# Shaping a nanobody against a TFIIB-type zinc ribbon protein

The target is a TFIIB-type zinc ribbon-containing protein, or possibly one domain of it, and the binder is a 126-residue nanobody.

Target sequence: MGEAYLEVVLLRCPKCKNYIVEPSWLADLEQDIQCARCGKFFNSTRHQVSRRLLKFIVERERIEKVEFA

Starting nanobody: EVQLQASGGGLVQAGGSLRLSCAASGRTISRAPVAWFRQAPGKEREFVTAIIGSNDYASYTDSVKGRFTISRDNAKNTVYLEMNSLKPEDTAVYYCATPANRGFIFVKNEEWYDYWGQGTQVTVSS

A model of the two together, with the target as the first chain:
């Protein structure tokens, strides 16, 4: 219960230029991810555009609100 | 493994200022959440402030807002707590802490922090 935080990363597919959002802890691992639009696999550490911190209000194991911090 | 070393405490008159340091070794904490907690004699340890994420977002307990500032120097792998307009009720042992994981974090809850520095005493006299 309370305030919780998660940083997310905006990635841009190098093939189709579509955007993908992933948690920063996953995006910062050296691994391939698959673009859901075109199927291209690419290294998540190479195509990061921006980052934002999300603030969650969690009550009784439910996410009640999500906002940018 | 990460080791944290808190320092900078001391005795100061009410209205005075101190800067605490939390130096990390063993791994980089540049994107890790880092929090300060404090424990006054006879009281439970309480959340003071945390610095979170790559853009150094800061969360403060209400009683210190406007008086305390948390910051980070990535080159020195160190987090600072600038304390201004100190009051006798700020007297406590101050601890810095960081979690082992970097995922979803309840920053005000001390049980989410896995690594703790030794405390540094702050005493504010009238």
């Amino acid at each position: 219960m309370g305030e919780a935080y998660l940083e997310v990363v905006l990635l841009r597919c190098p093939k189709c230029k579509n955007y993908i959002v992933e948690p920063s802890w996953l995006a910062d691992l050296e691994q391939d991810i698959q673009c859901a639009r075109c199927g291209k696999f690419f290294n998540s550490t190479r195509h990061q555009v921006s980052r934002r911190l999300l603030k969650f209000i969690v009550e009784r194991e439910r996410i009640e609100k999500v906002e940018f911090a | 493994e990460v080791q944290l070393q808190a320092s900078g405490g001391g005795l100061v008159q009410a209205g005075g200022s101190l800067r605490l340091s939390c130096a990390a070794s063993g791994r980089t904490i540049s994107r890790a959440p880092v929090a300060w907690f404090r424990q006054a004699p006879g009281k439970e340890r309480e959340f003071v402030t945390a610095i979170i994420g790559s853009n150094d977002y800061a969360s403060y307990t209400d009683s210190v807002k406007g008086r305390f500032t948390i910051s980070r120097d990535n080159a020195k792998n160190t987090v600072y707590l600038e304390m201004n307009s100190l009051k006798p009720e700020d007297t406590a042992v101050y601890y810095c802490a960081t979690p082992a994981n970097r995922g979803f974090i309840f920053v005000k809850n001390e049980e989410w922090y896995d690594y703790w520095g030794q405390g540094t005493q702050v005493t504010v006299s009238s």

Residues are numbered sequentially along each chain, with no antibody numbering scheme. All structures here are computed, so every effect on binding is a prediction and not a measurement.

The starting design sits against the target's N-terminal strand. In the nanobody's CDR3 loop, I105 makes a backbone-to-backbone hydrogen bond with target Y5, and V107 leans on that same tyrosine. Binder F104 rests on target A4, F56 and V58, binder F106 rests on target M1, G2, A4 and V58, and binder K108 forms a salt bridge with target E3.

From CDR2, I52 and Y57 both lie against target Y5 and L53, with Y57 also reaching target A69, while S54 hydrogen-bonds to target E7. In CDR1, R31 pairs with target D28 but sits near the like charge of target R51.

Each round makes one or more replacements in the incumbent, the best nanobody so far, and compares the variant with it.

## Round 1: S59I

What happens when a small serine in CDR2 becomes isoleucine?

Result: S59I is predicted to be harmless, with no clear gain. The serine only grazes target E3 and Y5, whereas isoleucine settles against Y5. Three binder side chains already lean on that tyrosine, so another may add little. The incumbent keeps S59.

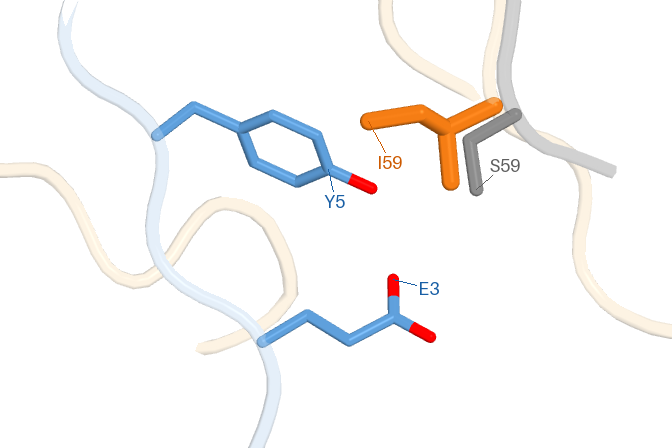
S59I beside target E3 and Y5, with the old side chain in gray, the new one in orange and target residues in blue. The close-ups each come from a single predicted structure, whose polar contacts are dashed; a bond that most other predictions lack is treated as absent in the text.

## Round 2: Y57D

How does aspartate fare in place of the CDR2 tyrosine?

Result: Y57D is expected to be a weaker binder. The tyrosine covers target Y5, L53 and A69, and the variant has no reliable placement on the target. A short, charged side chain is probably a poor substitute for a ring on this largely nonpolar surface. Y57 stays.

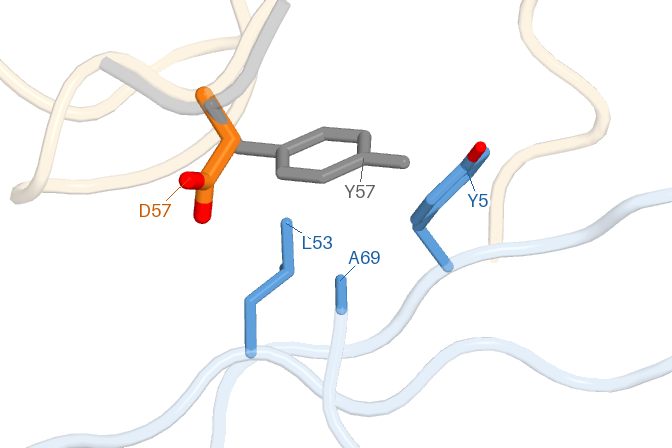
Y57D with target Y5, L53 and A69.

## Round 3: I52T+Y57S+G103R

What comes of two smaller, polar side chains in CDR2 plus an arginine in CDR3?

Result: The trio scores far below the incumbent. Beforehand, binder I52 and Y57 share target Y5 and L53, and binder G103 brushes target Y5, L6 and W25. Afterward, the modeled binding position is uncertain. Lost nonpolar contact and crowding by arginine are both plausible causes, but this round cannot separate them. All three replacements are dropped.

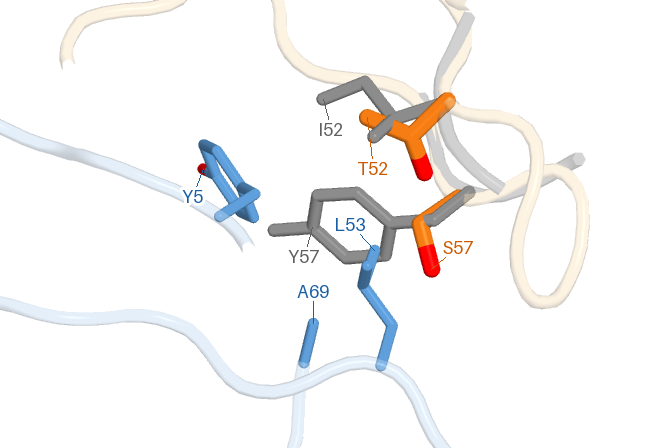
Y57S and I52T, with the variant laid onto the earlier design's pose, near target Y5, L53 and A69.

## Round 4: G53R

What does arginine do at a CDR2 glycine close to target E7?

Result: G53R is disfavored by the calculation. The glycine makes only glancing contact with target E7. Arginine could in principle pair with that acid, yet no dependable arrangement of the complex emerges. The loop may need glycine's small size or backbone freedom here, and G53 remains.

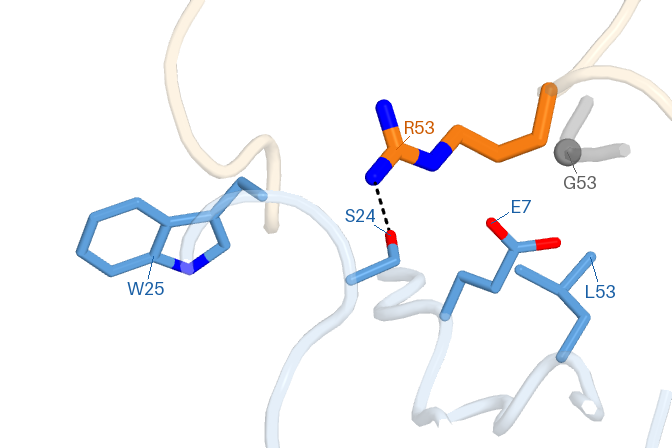
G53R among target E7, S24, W25 and L53.

## Round 5: R31K

How does lysine compare with arginine in CDR1?

Result: R31K scores level with the incumbent. The lysine loses the salt bridge to target D28 and is still near the positive charge of target R51. That suggests the bridge contributes little in this design. R31 is retained.

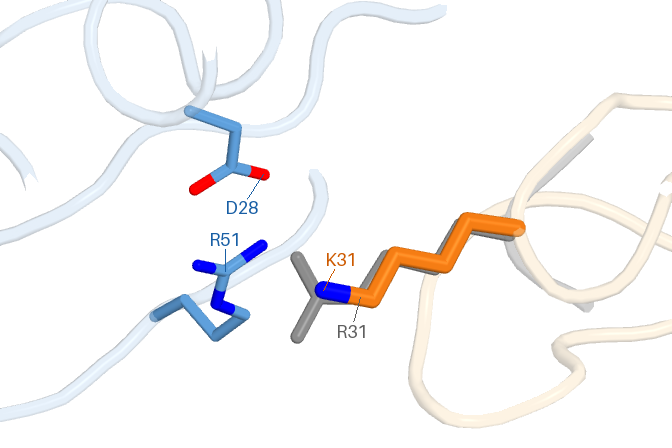
R31K with target D28 and R51.

## Round 6: V107P

What changes when proline replaces a valine in CDR3?

Result: The calculation has no real preference between the two. Proline rests on target Y5 as valine does, but its neighbors shift. Binder R102, F104 and I105 gain contact with target W25, L6 and Y5 respectively, while binder F106 loses target G2 and V58. These gains and losses may cancel. The incumbent keeps V107.

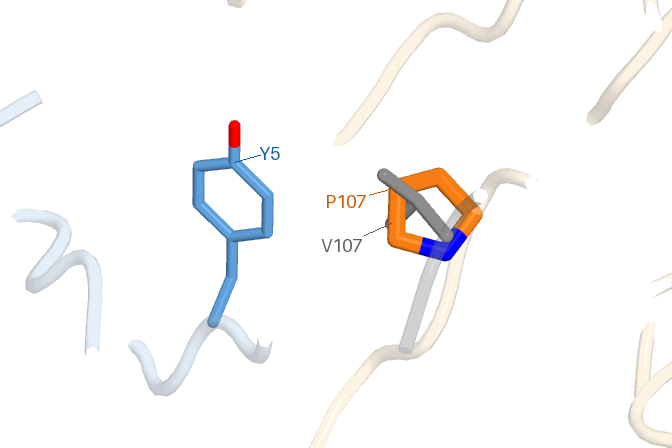
V107P next to target Y5.

## Round 7: S54I+F104A+K108G

How does the design respond to isoleucine in CDR2 together with alanine and glycine in CDR3?

Result: This combination is inferior by the score. It removes the binder S54 hydroxyl that bonds to target E7, the F104 ring that covers target A4, F56 and V58, and the K108 charge that pairs with target E3. The variant cannot be positioned with confidence, and no single replacement can be blamed. None is kept.

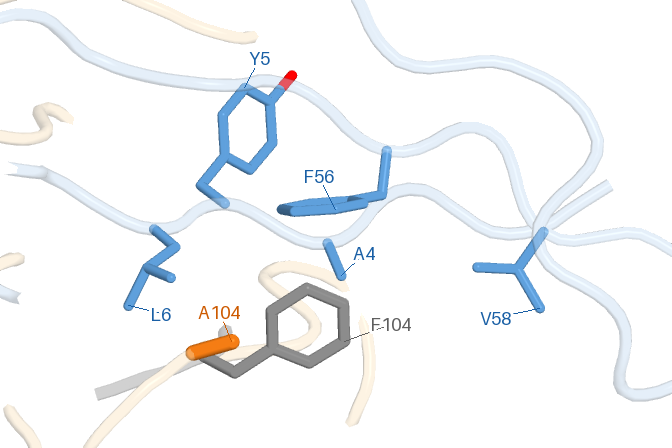
F104A with target A4, Y5, L6, F56 and V58.

## Round 8: Y57R

What about a long, positive side chain at binder position 57?

Result: Y57R scores below the incumbent. Tyrosine's contacts with target Y5, L53 and A69 give way to an uncertain docking position. Since both charges have now fared poorly here, this patch seems to prefer an uncharged ring. The tyrosine stays.

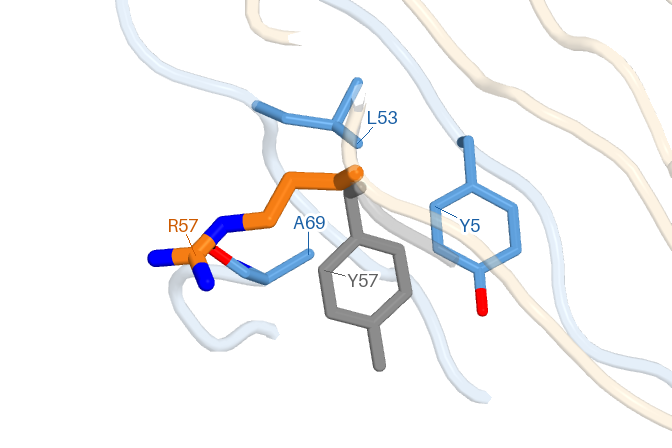
Y57R alongside target Y5, L53 and A69.

## Round 9: Y57H

And how does histidine do at the same position?

Result: Y57H is predicted to be neutral. Histidine covers the same target residues, Y5, L53 and A69, and binder K108 picks up some packing against target E3. A flat, mostly uncharged ring appears sufficient, even without tyrosine's hydroxyl. With nothing gained, Y57 remains.

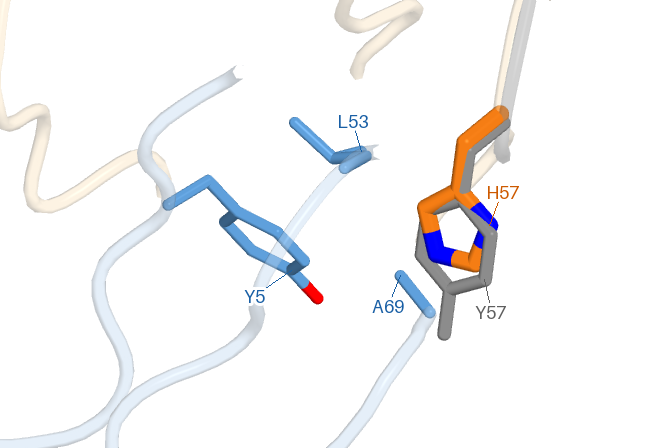
Y57H against target Y5, L53 and A69.

## Round 10: N55Y+F104L+I105Y

What follows from adding two tyrosines and trading a phenylalanine for leucine?

Result: The variant is expected to be a stronger binder. In CDR2, N55 hardly reaches target E7 and R51, but Y55 lies against R51, and neighboring binder S54 gains a hydrogen bond to that arginine. Aromatic rings often make good partners for arginine's flat, charged end.

In CDR3, L104 keeps target A4 and F56, exchanging V58 for L6. Binder Y105 preserves the backbone hydrogen bond with target Y5. The new contacts at R51 are a plausible source of the gain, though this round credits only the set. All three enter the incumbent.

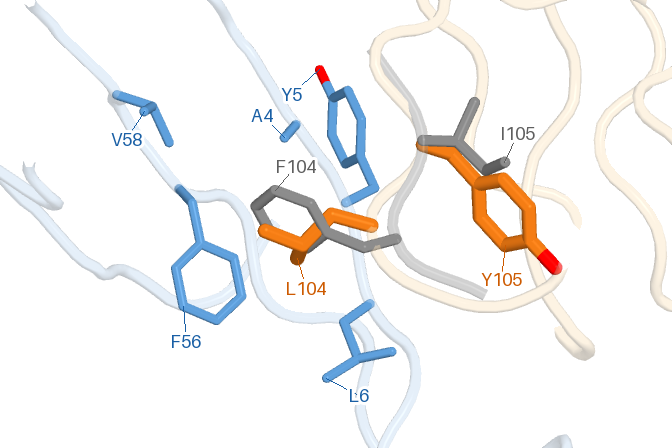
F104L and I105Y with target A4, Y5, L6, F56 and V58.

## Round 11: V107P

How does proline at binder position 107 fare in the new incumbent?

Result: This time V107P is favored by the calculation. Both valine and proline rest on target Y5, so the contacts do not explain the gain. Proline may steady a loop shape that suits the altered neighbors, which would fit its neutral showing in the starting design. P107 is carried forward.

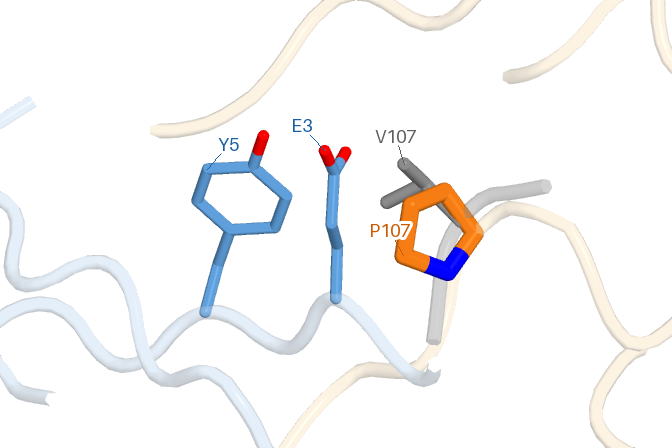
V107P near target E3 and Y5.

## Round 12: Y55L

What happens if the new CDR2 tyrosine becomes leucine?

Result: Y55L is predicted to be harmful. Where tyrosine lies against target R51, leucine only skims R51 and E7, and binder S54 loses its hydrogen bond to R51. Like the original asparagine, leucine fails to engage the arginine, which suggests that the ring matters more than hydrophobicity alone. Y55 stays.

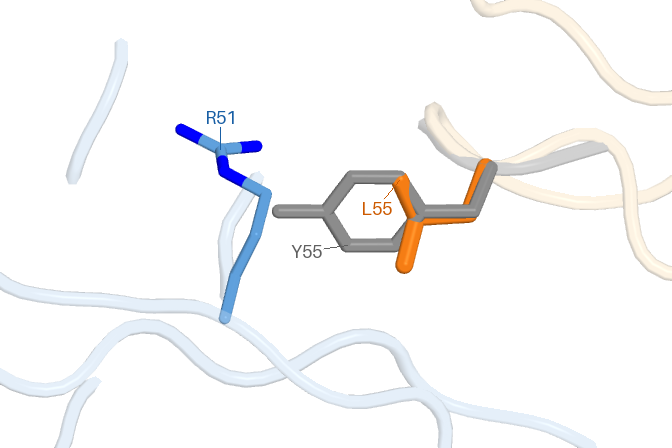
Y55L beside target R51.

## Round 13: W112E

What is the effect of glutamate in place of a tryptophan late in CDR3?

Result: W112E is superior by the score. Neither side chain has lasting contact with the target, and the salt bridge between binder K108 and target E3 actually disappears. The contacts offer no explanation, although an indirect effect on the loop is possible. E112 joins the incumbent.

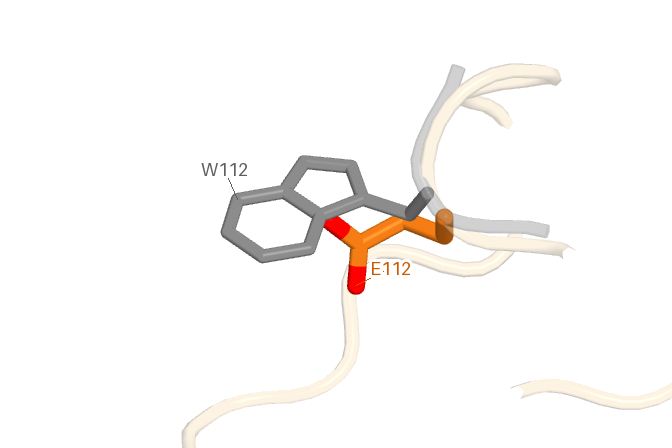
W112E, with no target residue close enough to be drawn.

## Round 14: R31K

How does lysine in CDR1 compare now that the other loops have changed?

Result: R31K again scores about even with the incumbent. Here lysine keeps the salt bridge to target D28, and like arginine it sits near target R51. Either positive residue seems acceptable at this position. R31 remains.

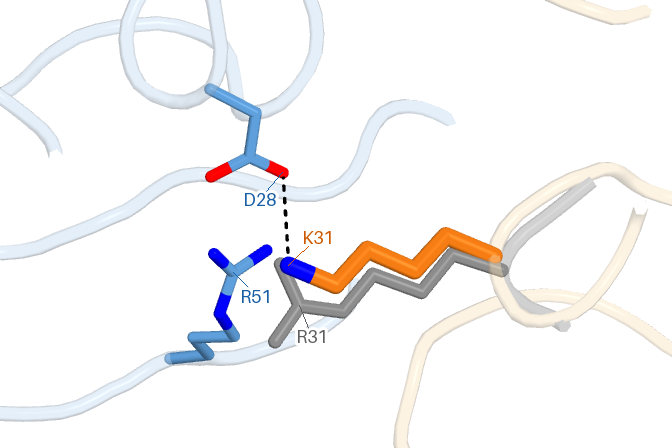
R31K near target D28 and R51.

## Round 15: F106D

What does aspartate do in place of the CDR3 phenylalanine at 106?

Result: The calculation disfavors F106D. In the incumbent, the ring covers target A4 and V58, whereas aspartate rests only on target M1. Uncovering those nonpolar side chains likely accounts for the drop. F106 is kept.

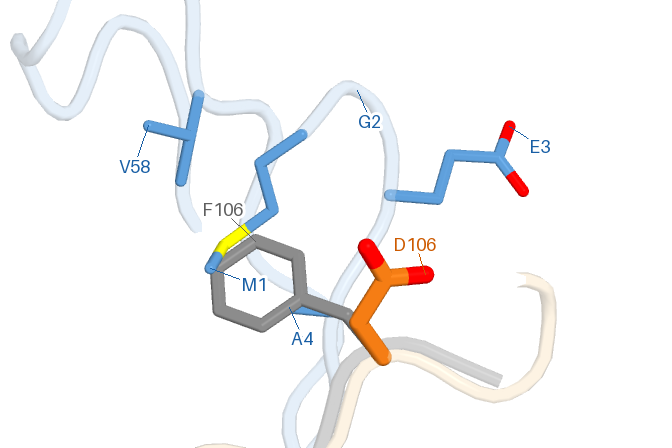
F106D with target M1, G2, E3, A4 and V58.

## Round 16: G53P

How does proline compare with glycine at binder position 53?

Result: G53P is expected to be a much weaker binder. Glycine's light touch on target E7 is gone, and binder S54 loses both its backbone hydrogen bond to E7 and its hydrogen bond to target R51. Proline's constrained backbone probably shifts the serine. Together with the arginine result, this suggests a tight turn that needs glycine, so G53 stays.

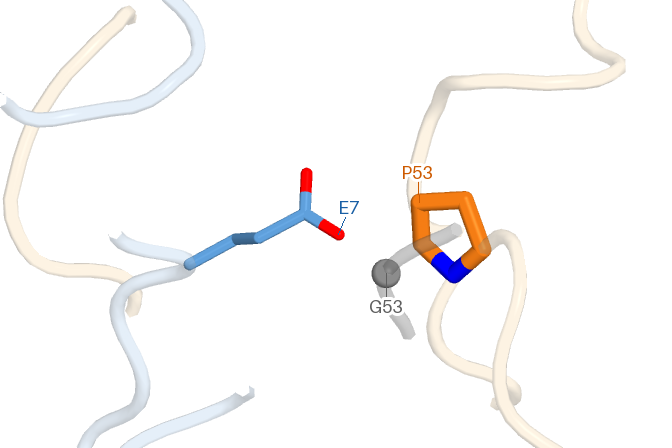
G53P next to target E7.

## Round 17: L104D

What happens with aspartate at binder position 104?

Result: L104D scores far below the incumbent. Leucine sits on target A4 and F56, and with aspartate the nanobody has no convincing placement. The two side chains have similar branched shapes, so the likely problem is putting a charge on a hydrophobic patch. L104 remains.

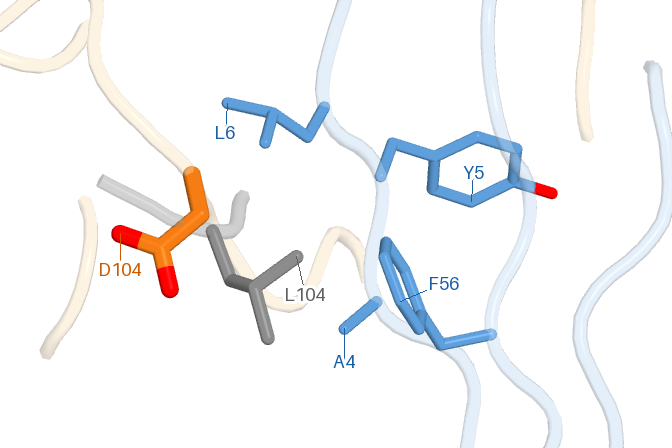
L104D among target A4, Y5, L6 and F56.

## Round 18: I52S

How does the design respond to serine at binder position 52?

Result: I52S is strongly disfavored by the calculation. Isoleucine presses on target Y5 and L53, and without it the modeled complex becomes unreliable. Serine is probably too small and polar to fill that space. Threonine may have had the same problem in round 3, though it was not tested alone. I52 stays.

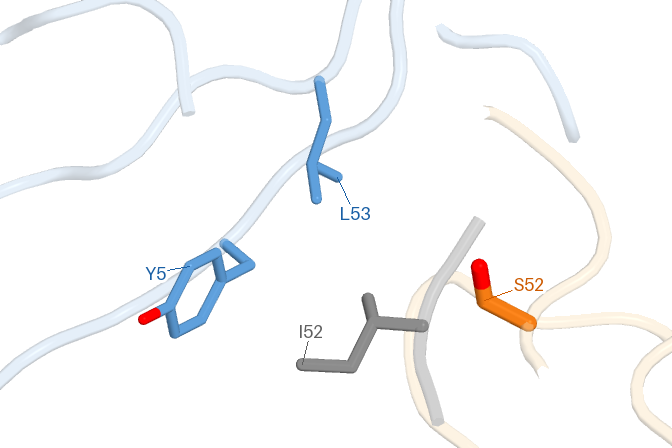
I52S with target Y5 and L53.

## Round 19: Y105H

What does histidine do in place of the tyrosine at binder position 105?

Result: Y105H is inferior by the score. Both residues make the same backbone hydrogen bond with target Y5, so the contacts leave the difference unexplained. The larger ring might help support CDR3, but that is conjecture. Y105 is kept.

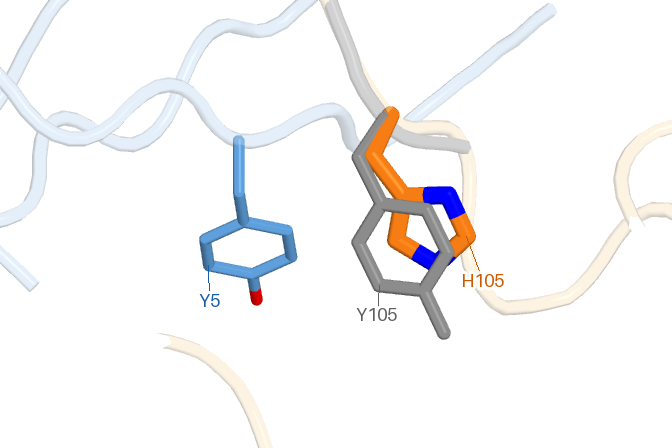
Y105H beside target Y5.

## The final design

The best design overall is the incumbent from round 13, carrying N55Y+F104L+I105Y+V107P+W112E. It scores far above the starting nanobody, and its interface is predicted with confidence.

Final nanobody: EVQLQASGGGLVQAGGSLRLSCAASGRTISRAPVAWFRQAPGKEREFVTAIIGSYDYASYTDSVKGRFTISRDNAKNTVYLEMNSLKPEDTAVYYCATPANRGLYFPKNEEEYDYWGQGTQVTVSS

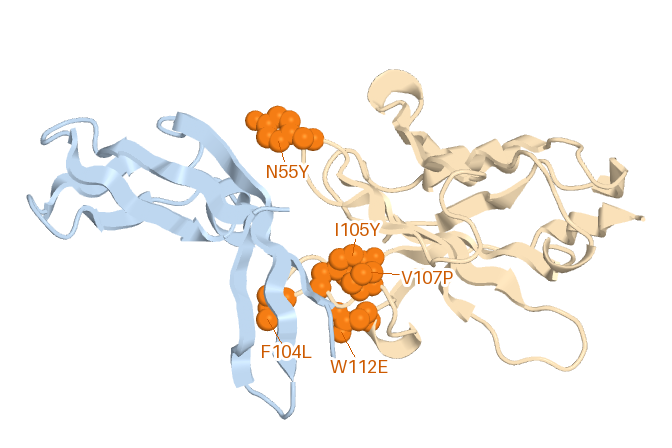
The whole final complex, with the target in pale blue, the binder in pale orange and side chains that differ from the start as orange spheres.

## What this target wants from a binder

The predictions favor nonpolar cover on both sides of the target's N-terminal strand. Target Y5 and L53 call for a hydrophobic side chain such as isoleucine at binder 52 and a ring at binder 57, where tyrosine and histidine both serve. Target A4, F56 and V58 suit hydrophobic residues at binder 104 and 106, here leucine and phenylalanine. Between these, binder 105 bonds to the backbone of target Y5, with tyrosine preferred over histidine. Proline at binder 107 is favored, but only in the design with the round 10 replacements.

At the polar edge, the calculations favor glycine at binder 53 and tyrosine at binder 55, against target R51. That arrangement leaves binder S54 hydrogen-bonded to target E7 and R51.

Salt bridges appear less important. Binder 31 accepts arginine or lysine near target D28, and the bridge to target E3 is lost in a variant that scores higher. That variant's glutamate at binder 112 is favored for reasons the contacts do not reveal.

The replacements to avoid, by these predictions, are aspartate or arginine at binder 57, aspartate at 104 or 106, a small polar residue at 52, arginine or proline at 53, and leucine at 55.